# Fitting a nanobody to a charged kinase surface

A site that mixes charged side chains, exposed backbone and small hydrophobic patches poses a chemical problem. A binder gains by covering the greasy parts, but every polar group it buries loses its water and needs a new partner. The site here belonged to 3-deoxy-D-manno-octulosonic acid kinase from Gammaproteobacteria, and the binder was a 119-residue nanobody. All structures and outcomes described here were predicted by computation, and none was measured.

Target sequence: MAELSQANQYVYFDELLLSENPLQSFDPKFWQVQDKVIGQAHGRGVSWFVRGEQLEMVLRHYYRGGLFGRVIRDQYWYTGNEATRSVAEFMLLRHLHQAGVPVPRPVAAHVVRHGCFYQADILVERIAEARDLVAILQEKTLSDTAWQQVGRAIKKMHCAGVCHTDLNAHNILLDNQNKVWLIDFDKCSIRSNGPWTQMNLSRLQRSLRKEVQRAQILWHEDDWSTLLQGYRE

Starting nanobody: EVQLVESGGGLVQAGGSLRLFCAASGFTFSGYDMAWLRQAPGKRREWVALISTGGTTGYAKSVKDRFTISRDNAKNTVSLQMNSLKPEDTAIYFCAKNGPGPYFNYASWGQGTQVTVSS

Predicted starting complex, target first:
Amino acid sequence: MAELSQANQYVYFDELLLSENPLQSFDPKFWQVQDKVIGQAHGRGVSWFVRGEQLEMVLRHYYRGGLFGRVIRDQYWYTGNEATRSVAEFMLLRHLHQAGVPVPRPVAAHVVRHGCFYQADILVERIAEARDLVAILQEKTLSDTAWQQVGRAIKKMHCAGVCHTDLNAHNILLDNQNKVWLIDFDKCSIRSNGPWTQMNLSRLQRSLRKEVQRAQILWHEDDWSTLLQGYRE
Amino acid sequence: EVQLVESGGGLVQAGGSLRLFCAASGFTFSGYDMAWLRQAPGKRREWVALISTGGTTGYAKSVKDRFTISRDNAKNTVSLQMNSLKPEDTAIYFCAKNGPGPYFNYASWGQGTQVTVSS
């Protein structure tokens, strides 16, 4: 791991994964002029999929949600680099990865200070040839083995002490080798054991039920029982 | 069942134009970003263009200002207007449905349509 501070910028990065200039790699134009943009995703802002020398990555800028996002779109109160959204997510992903949880590897975290406020970006591993559960279930059912693997992945995350505060059907991927991936750990934290594991599972179950209505996914309550079998192994 | 059917490919001389067409069915078309990908012989599949649900577009550097992506939500179609074609544009072109979320790539794509640009 390495860190770099220059002027109002701070970067914490894995020098084995990021060989590009850390101060330039958070600017989408850096990737565009090299013809290394391999895609985009649109939400509150644009997420950039980029081809690095070592791996493909997702470049993501942190935007505020809710009522605060209507007033201050992407600035946060600064209380130190380690407390920033990007560095906190980086460290959590590293913890999960070291614990054997199937998560994207963190590549770099970026903090730009503006007095008492900051803006942030992150670079994380792109999971190639993967689709979320909603996209898959719109076309076909999952096997019992695949549902059990989803349950096992969630169990590993819970055993590592992490509650996924936004656990839903869009945040679980399967790749073309049927490997399960858990994504989007923004604002997640380490917690001690307790009843939150059951509430976290219930959140996912409600998400799947919602997606039957919204996206016509091929999911049934028997699939939930199969997921729980994998979780309880 | 998601289906994406590409058409409009063919043989064209360098400097010429083609319009590719993608008919989509089996999903709520207006709710998804759509993209064009291409794969030349012996090369990996590469991104060409994207159009978001709101009509915002993005292009690979190699095709910017020559290609135009558009969509028609009433007809469930995506188009790619290709102008000033070069031999390097020779590839199979695929229409793709982009998935939601920042971490994954294209959820589905069709069989493709061949574009061949001769000198």

Numbering runs sequentially along each chain rather than following an antibody scheme. All substitutions were in the binder's loops, CDR1, CDR2 and CDR3. Each round was built on and compared with the reference, meaning the best design up to that point.

## CDR3 and its neighbouring loops

Round 1 made the CDR3 substitutions G101I/Y103H, and as a result predicted affinity decreased. The binder's Y103 had hydrogen-bonded to the target's R60 and E89 while resting against R60, V124, I183 and D184, whereas G101 only grazed target A41. The variant could not be placed reliably, so its contacts were unknown. Histidine may have fallen short of the tyrosine's partners, or isoleucine may have strained the loop. The starting design remained the reference.

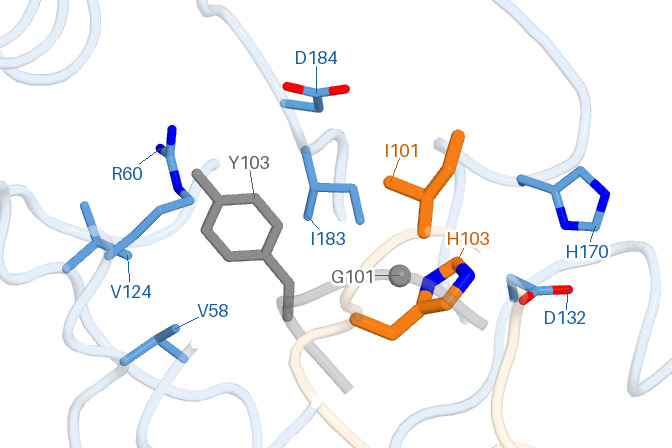
G101I/Y103H is shown near target R60, V124, I183 and D184, with old side chains in gray, new ones in orange and target residues in blue. In every panel, a dashed line is a polar contact in that particular model; the text goes by what most predictions agree on, which may be fewer bonds.

Round 2 tried Y106F in CDR3, and modelled binding suffered. The tyrosine had only brushed the target's I38, G39 and R131, and the variant had no dependable pose. Since phenylalanine lacks just the hydroxyl, that group probably mattered, although these contacts did not show why. Y106 stayed.

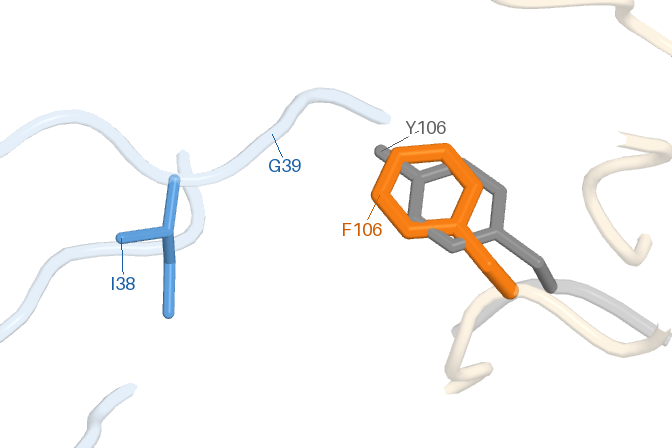
Y106F is shown beside target I38 and G39.

Round 3 set G58A/F104Y against the reference, and the variant was predicted to bind more weakly. G58 in CDR2 had scarcely reached target Q40, while F104 in CDR3 had lain against target D132 and L173. Both substitutions added bulk and might have caused crowding, but with no trustworthy new structure and two changes at once, neither could be blamed. Both were dropped.

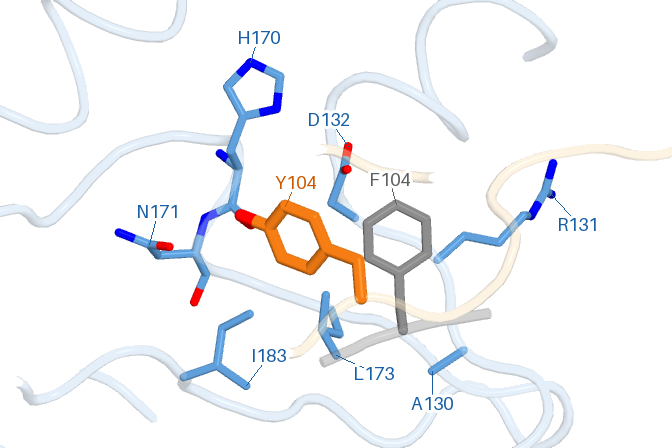
F104Y is shown among target R131, D132, H170 and L173.

According to the prediction in round 4, Y32M/P100S made the binder far worse at holding the target. Y32 in CDR1 had lightly touched target Q138, and P100 in CDR3 had rested on target D132 and H170. The rejected variant's position was uncertain. Losing the aromatic ring, the proline's contacts or both could have contributed.

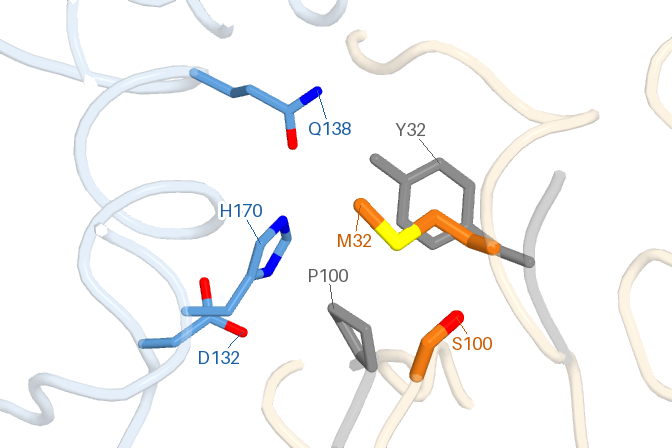
Y32M/P100S is shown with target D132, Q138 and H170.

Round 5 introduced D33L/Y103W, and computed affinity fell sharply. D33 in CDR1 had only skimmed target H42, whereas Y103 had combined packing with hydrogen bonds to target R60 and E89. No reliable complex emerged. Tryptophan is larger and has no hydroxyl, so it plausibly fitted poorly, but replacing a charge with leucine could also have hurt. Neither substitution was kept.

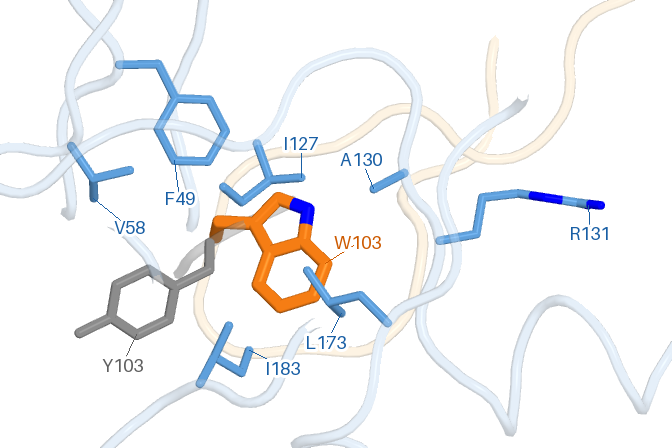
Y103W is shown near target F49, V58, L173 and I183, with the variant laid onto the earlier design's pose.

## CDR3 along the target's strands

With Y106P in round 6, predicted binding suffered badly. The tyrosine's faint contacts with target I38, G39 and R131 hardly explained so large a loss, and the proline's could not be established. Proline restricts the backbone and removes its amide hydrogen, so this discarded substitution may have distorted CDR3 as well as deleting the phenol.

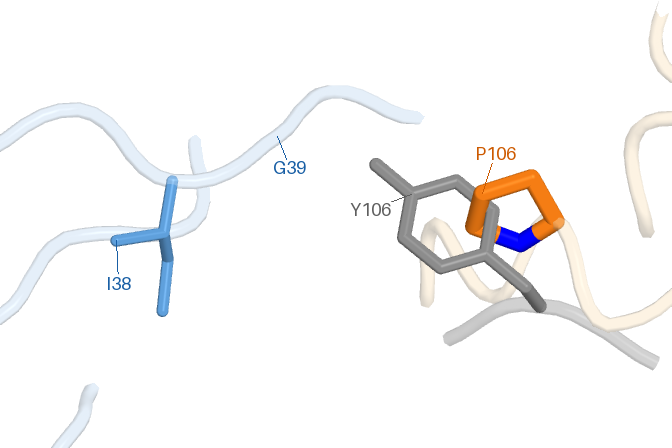
Y106P is shown next to target I38 and G39.

Round 7 compared Y103D/Y106L with the reference, and the variant was expected to bind far more weakly. It lost both the well-packed Y103 ring and the lightly engaged Y106 ring, and its placement was unresolved. Aspartate might seem a good partner for target R60, but it is short, and the target's E89 and D184 could have repelled it. Leucine's share of the loss was unknown, and both tyrosines were retained.

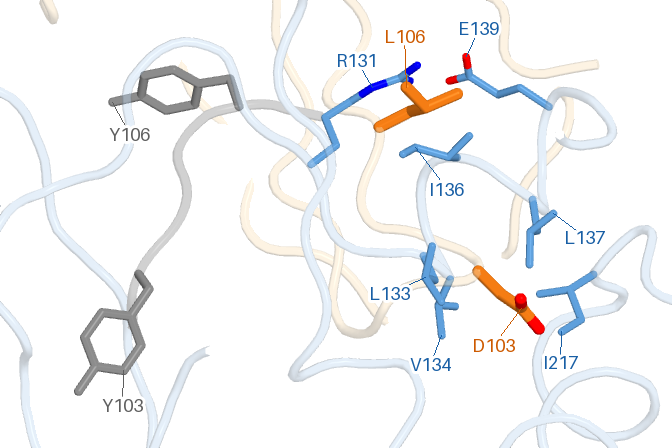
Y103D/Y106L is overlaid on the earlier design's pose, with target R131, L133, V134 and E139 drawn.

In round 8, the prediction was that G101V made the binder much worse at holding the target. Glycine had made only glancing contact with target A41, and no credible pose was found with valine. Glycine permits tight turns that branched side chains resist, which could account for both this result and round 1. The contacts did not explain why that double substitution had cost less. G101 was kept.

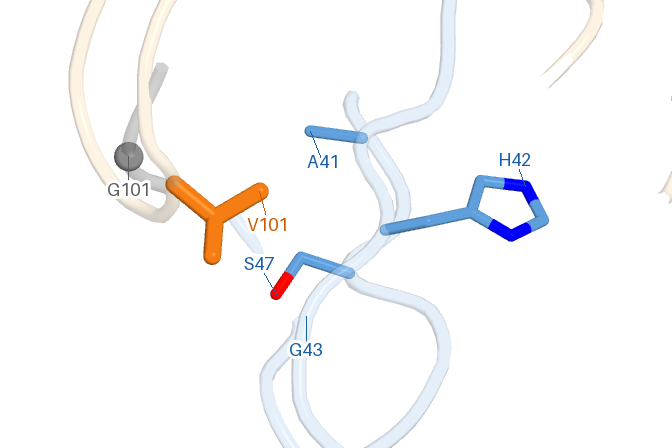
G101V is shown near target A41, H42, G43 and S47.

As a result of A107E in round 9, modelled affinity decreased steeply. The backbone of this CDR3 alanine had hydrogen-bonded to target R131. A glutamate near an arginine suggests a salt bridge, but no dependable structure supported one. The longer, charged side chain may instead have disturbed the backbone bond or been repelled by target D132, and it was not carried forward.

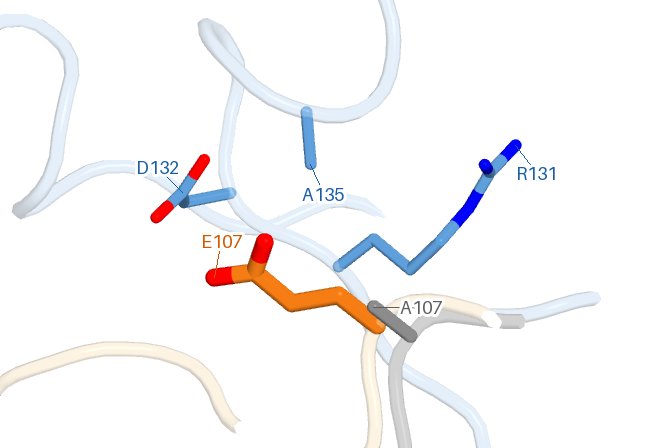
A107E is shown with target R131, D132 and A135.

## The CDR2 and CDR1 flanks

Round 10 concerned L50Q/S52T in CDR2, and computed binding suffered greatly. Both original residues had pressed against target H42, while the variant could not be positioned with confidence. Glutamine put a polar amide where a hydrocarbon had met the histidine, and threonine added a methyl group. Either might have spoiled the fit, and the pair was set aside.

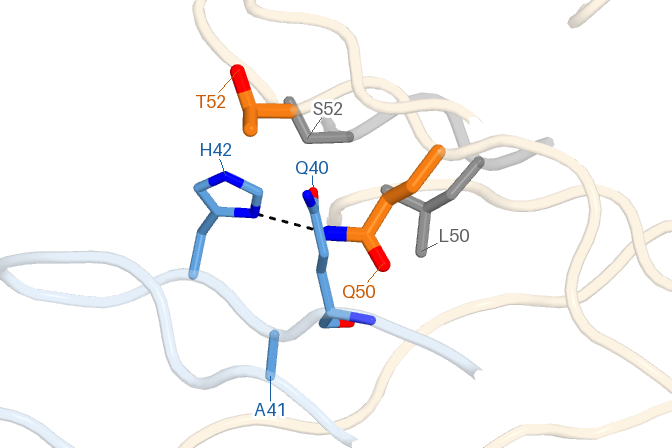
L50Q/S52T is shown beside target Q40, A41 and H42.

Round 11 weighed Y32L in CDR1 against the reference, and the variant was predicted to bind more weakly. Tyrosine's marginal contact with target Q138 offered little explanation, and leucine's contacts were undetermined. Together with round 4, this suggested that the ring might support the binder's own loops. The reference was still the starting design.

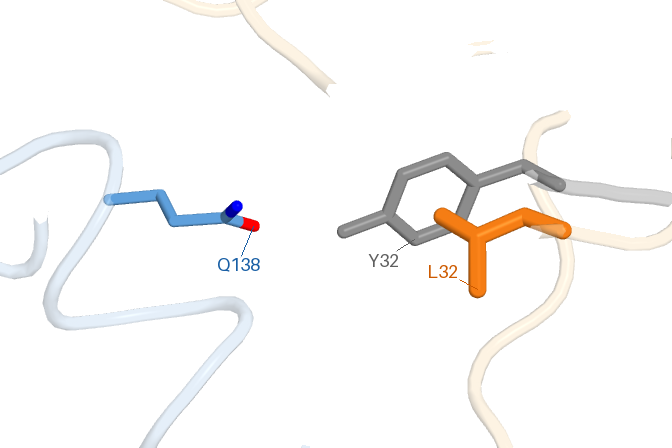
Y32L is shown next to target Q138.

## Around the target's D132 and Q40

According to the prediction in round 12, F104N in CDR3 made the binder better at holding the target. Phenylalanine had lain against target D132 and L173. Asparagine gave up L173 but stayed against D132 and hydrogen-bonded to it. A compact amide probably suited that carboxylate better than a large ring, a reading also compatible with the tyrosine in round 3.

Elsewhere, binder V2 gained contact with target Q138 and binder Y103 with target V58, while binder N98 lost its hydrogen bond to the backbone of target Q40. This variant became the reference.

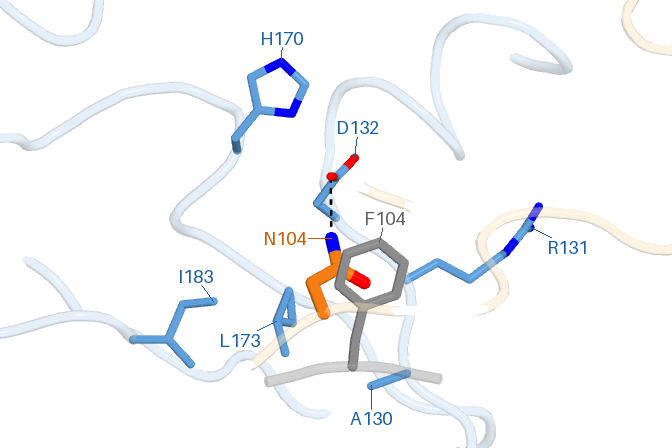
F104N is shown among target R131, D132, H170 and L173.

Round 13 added N98Y in CDR3, and expected affinity dropped sharply as a result. In the new reference, N98 only grazed target Q40 and A41, and the tyrosine variant had no reliable placement. Light contact need not mean spare room, and the ring may have crowded the target strand or its own loop. N98 was retained.

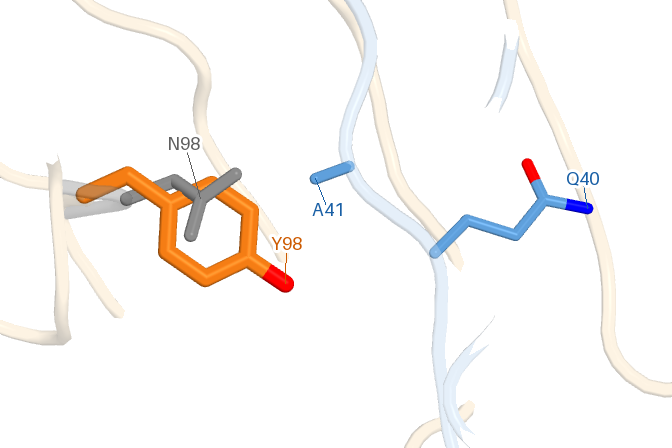
N98Y is shown near target Q40 and A41, with the variant superimposed on the earlier design's pose.

With G58S/P100K in round 14, predicted binding improved. In CDR2, serine turned glycine's slight touch on target Q40 into a hydrogen bond, something the alanine side chain of round 3 could not offer. In CDR3, lysine rested on target H170 as proline had, so proline itself appeared dispensable.

Binder N98 regained its bond to the backbone of target Q40, and the backbone of binder P102 bonded to target S47, although binder Y103 lost contact with target I183. Neither substitution was tested alone, so neither could take the credit. Both joined F104N in the reference.

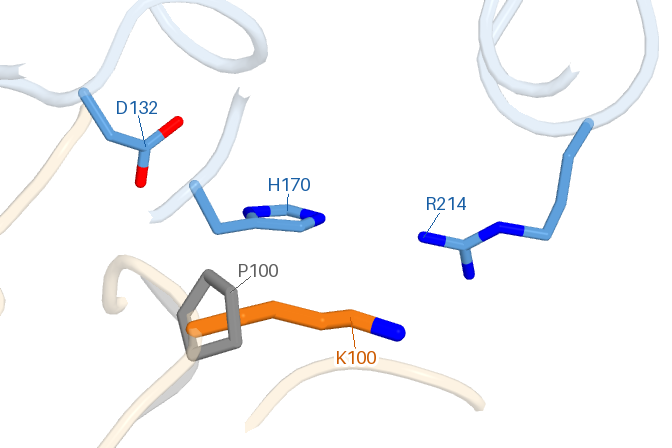
P100K is shown with target D132, H170 and R214.

Round 15 set N105L in CDR3 against that reference, and the variant was predicted to bind far more tightly. Asparagine had hydrogen-bonded to the target's R126 and the backbone of its I127 and A130. Leucine instead settled against target G39, Q40 and F49. Binder Y106 gained a hydrogen bond to the backbone of target I38, and Y103 recovered target I183, while N104 lost its bond to target D132.

Covering the aromatic patch was probably worth more than polar bonds that water could also supply, and the adjusted contacts nearby may have helped. N105L was kept.

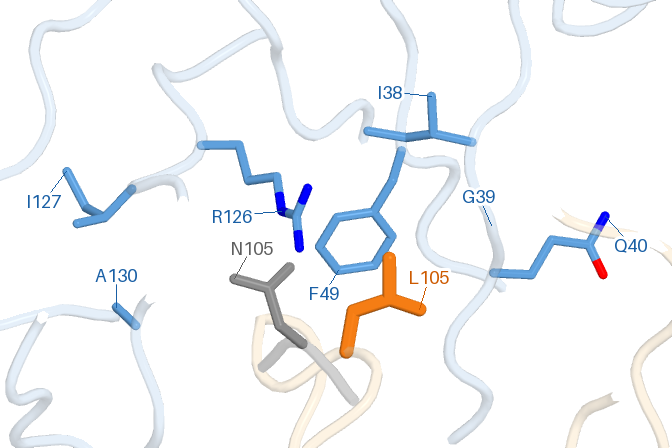
N105L is shown with target G39, Q40, F49, R126, I127 and A130.

## The whole interface

The best design overall carried G58S/P100K/F104N/N105L. It had a confidently modelled interface and was predicted to bind far better than the start.

Final nanobody: EVQLVESGGGLVQAGGSLRLFCAASGFTFSGYDMAWLRQAPGKRREWVALISTGGTTSYAKSVKDRFTISRDNAKNTVSLQMNSLKPEDTAIYFCAKNGKGPYNLYASWGQGTQVTVSS

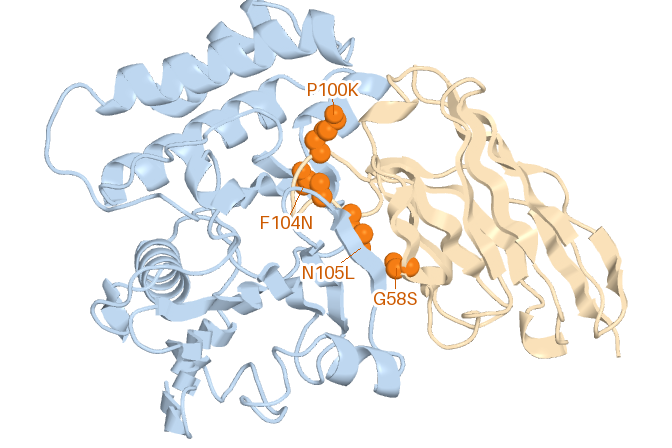
The whole final complex is shown with the target in pale blue, the binder in pale orange and side chains that differ from the start as orange spheres.

## What this target wants from a binder

The predictions favored an interface carried largely by CDR3. Binder position 103 was best as tyrosine, bonded to target R60 and nestled against the target's V58, V124, I183 and D184. They favored a small amide at 104 beside target D132 and the H170 backbone, hydrophobic leucine at 105 against target F49, and tyrosine at 106. Serine at 58 and lysine at 100 were supported only as a pair. Around these, the binder's framework W47 covered target V37 through Q40, and its L50 and S52 met target H42.

The predictions disfavored branching at binder G101, a large ring at N98, an acid at A107 and every tested replacement of Y32 or Y106, so light contact was a poor guide to which positions could change freely. Replacing Y103 or the L50 and S52 pair also looked best avoided, although that evidence came only from double substitutions.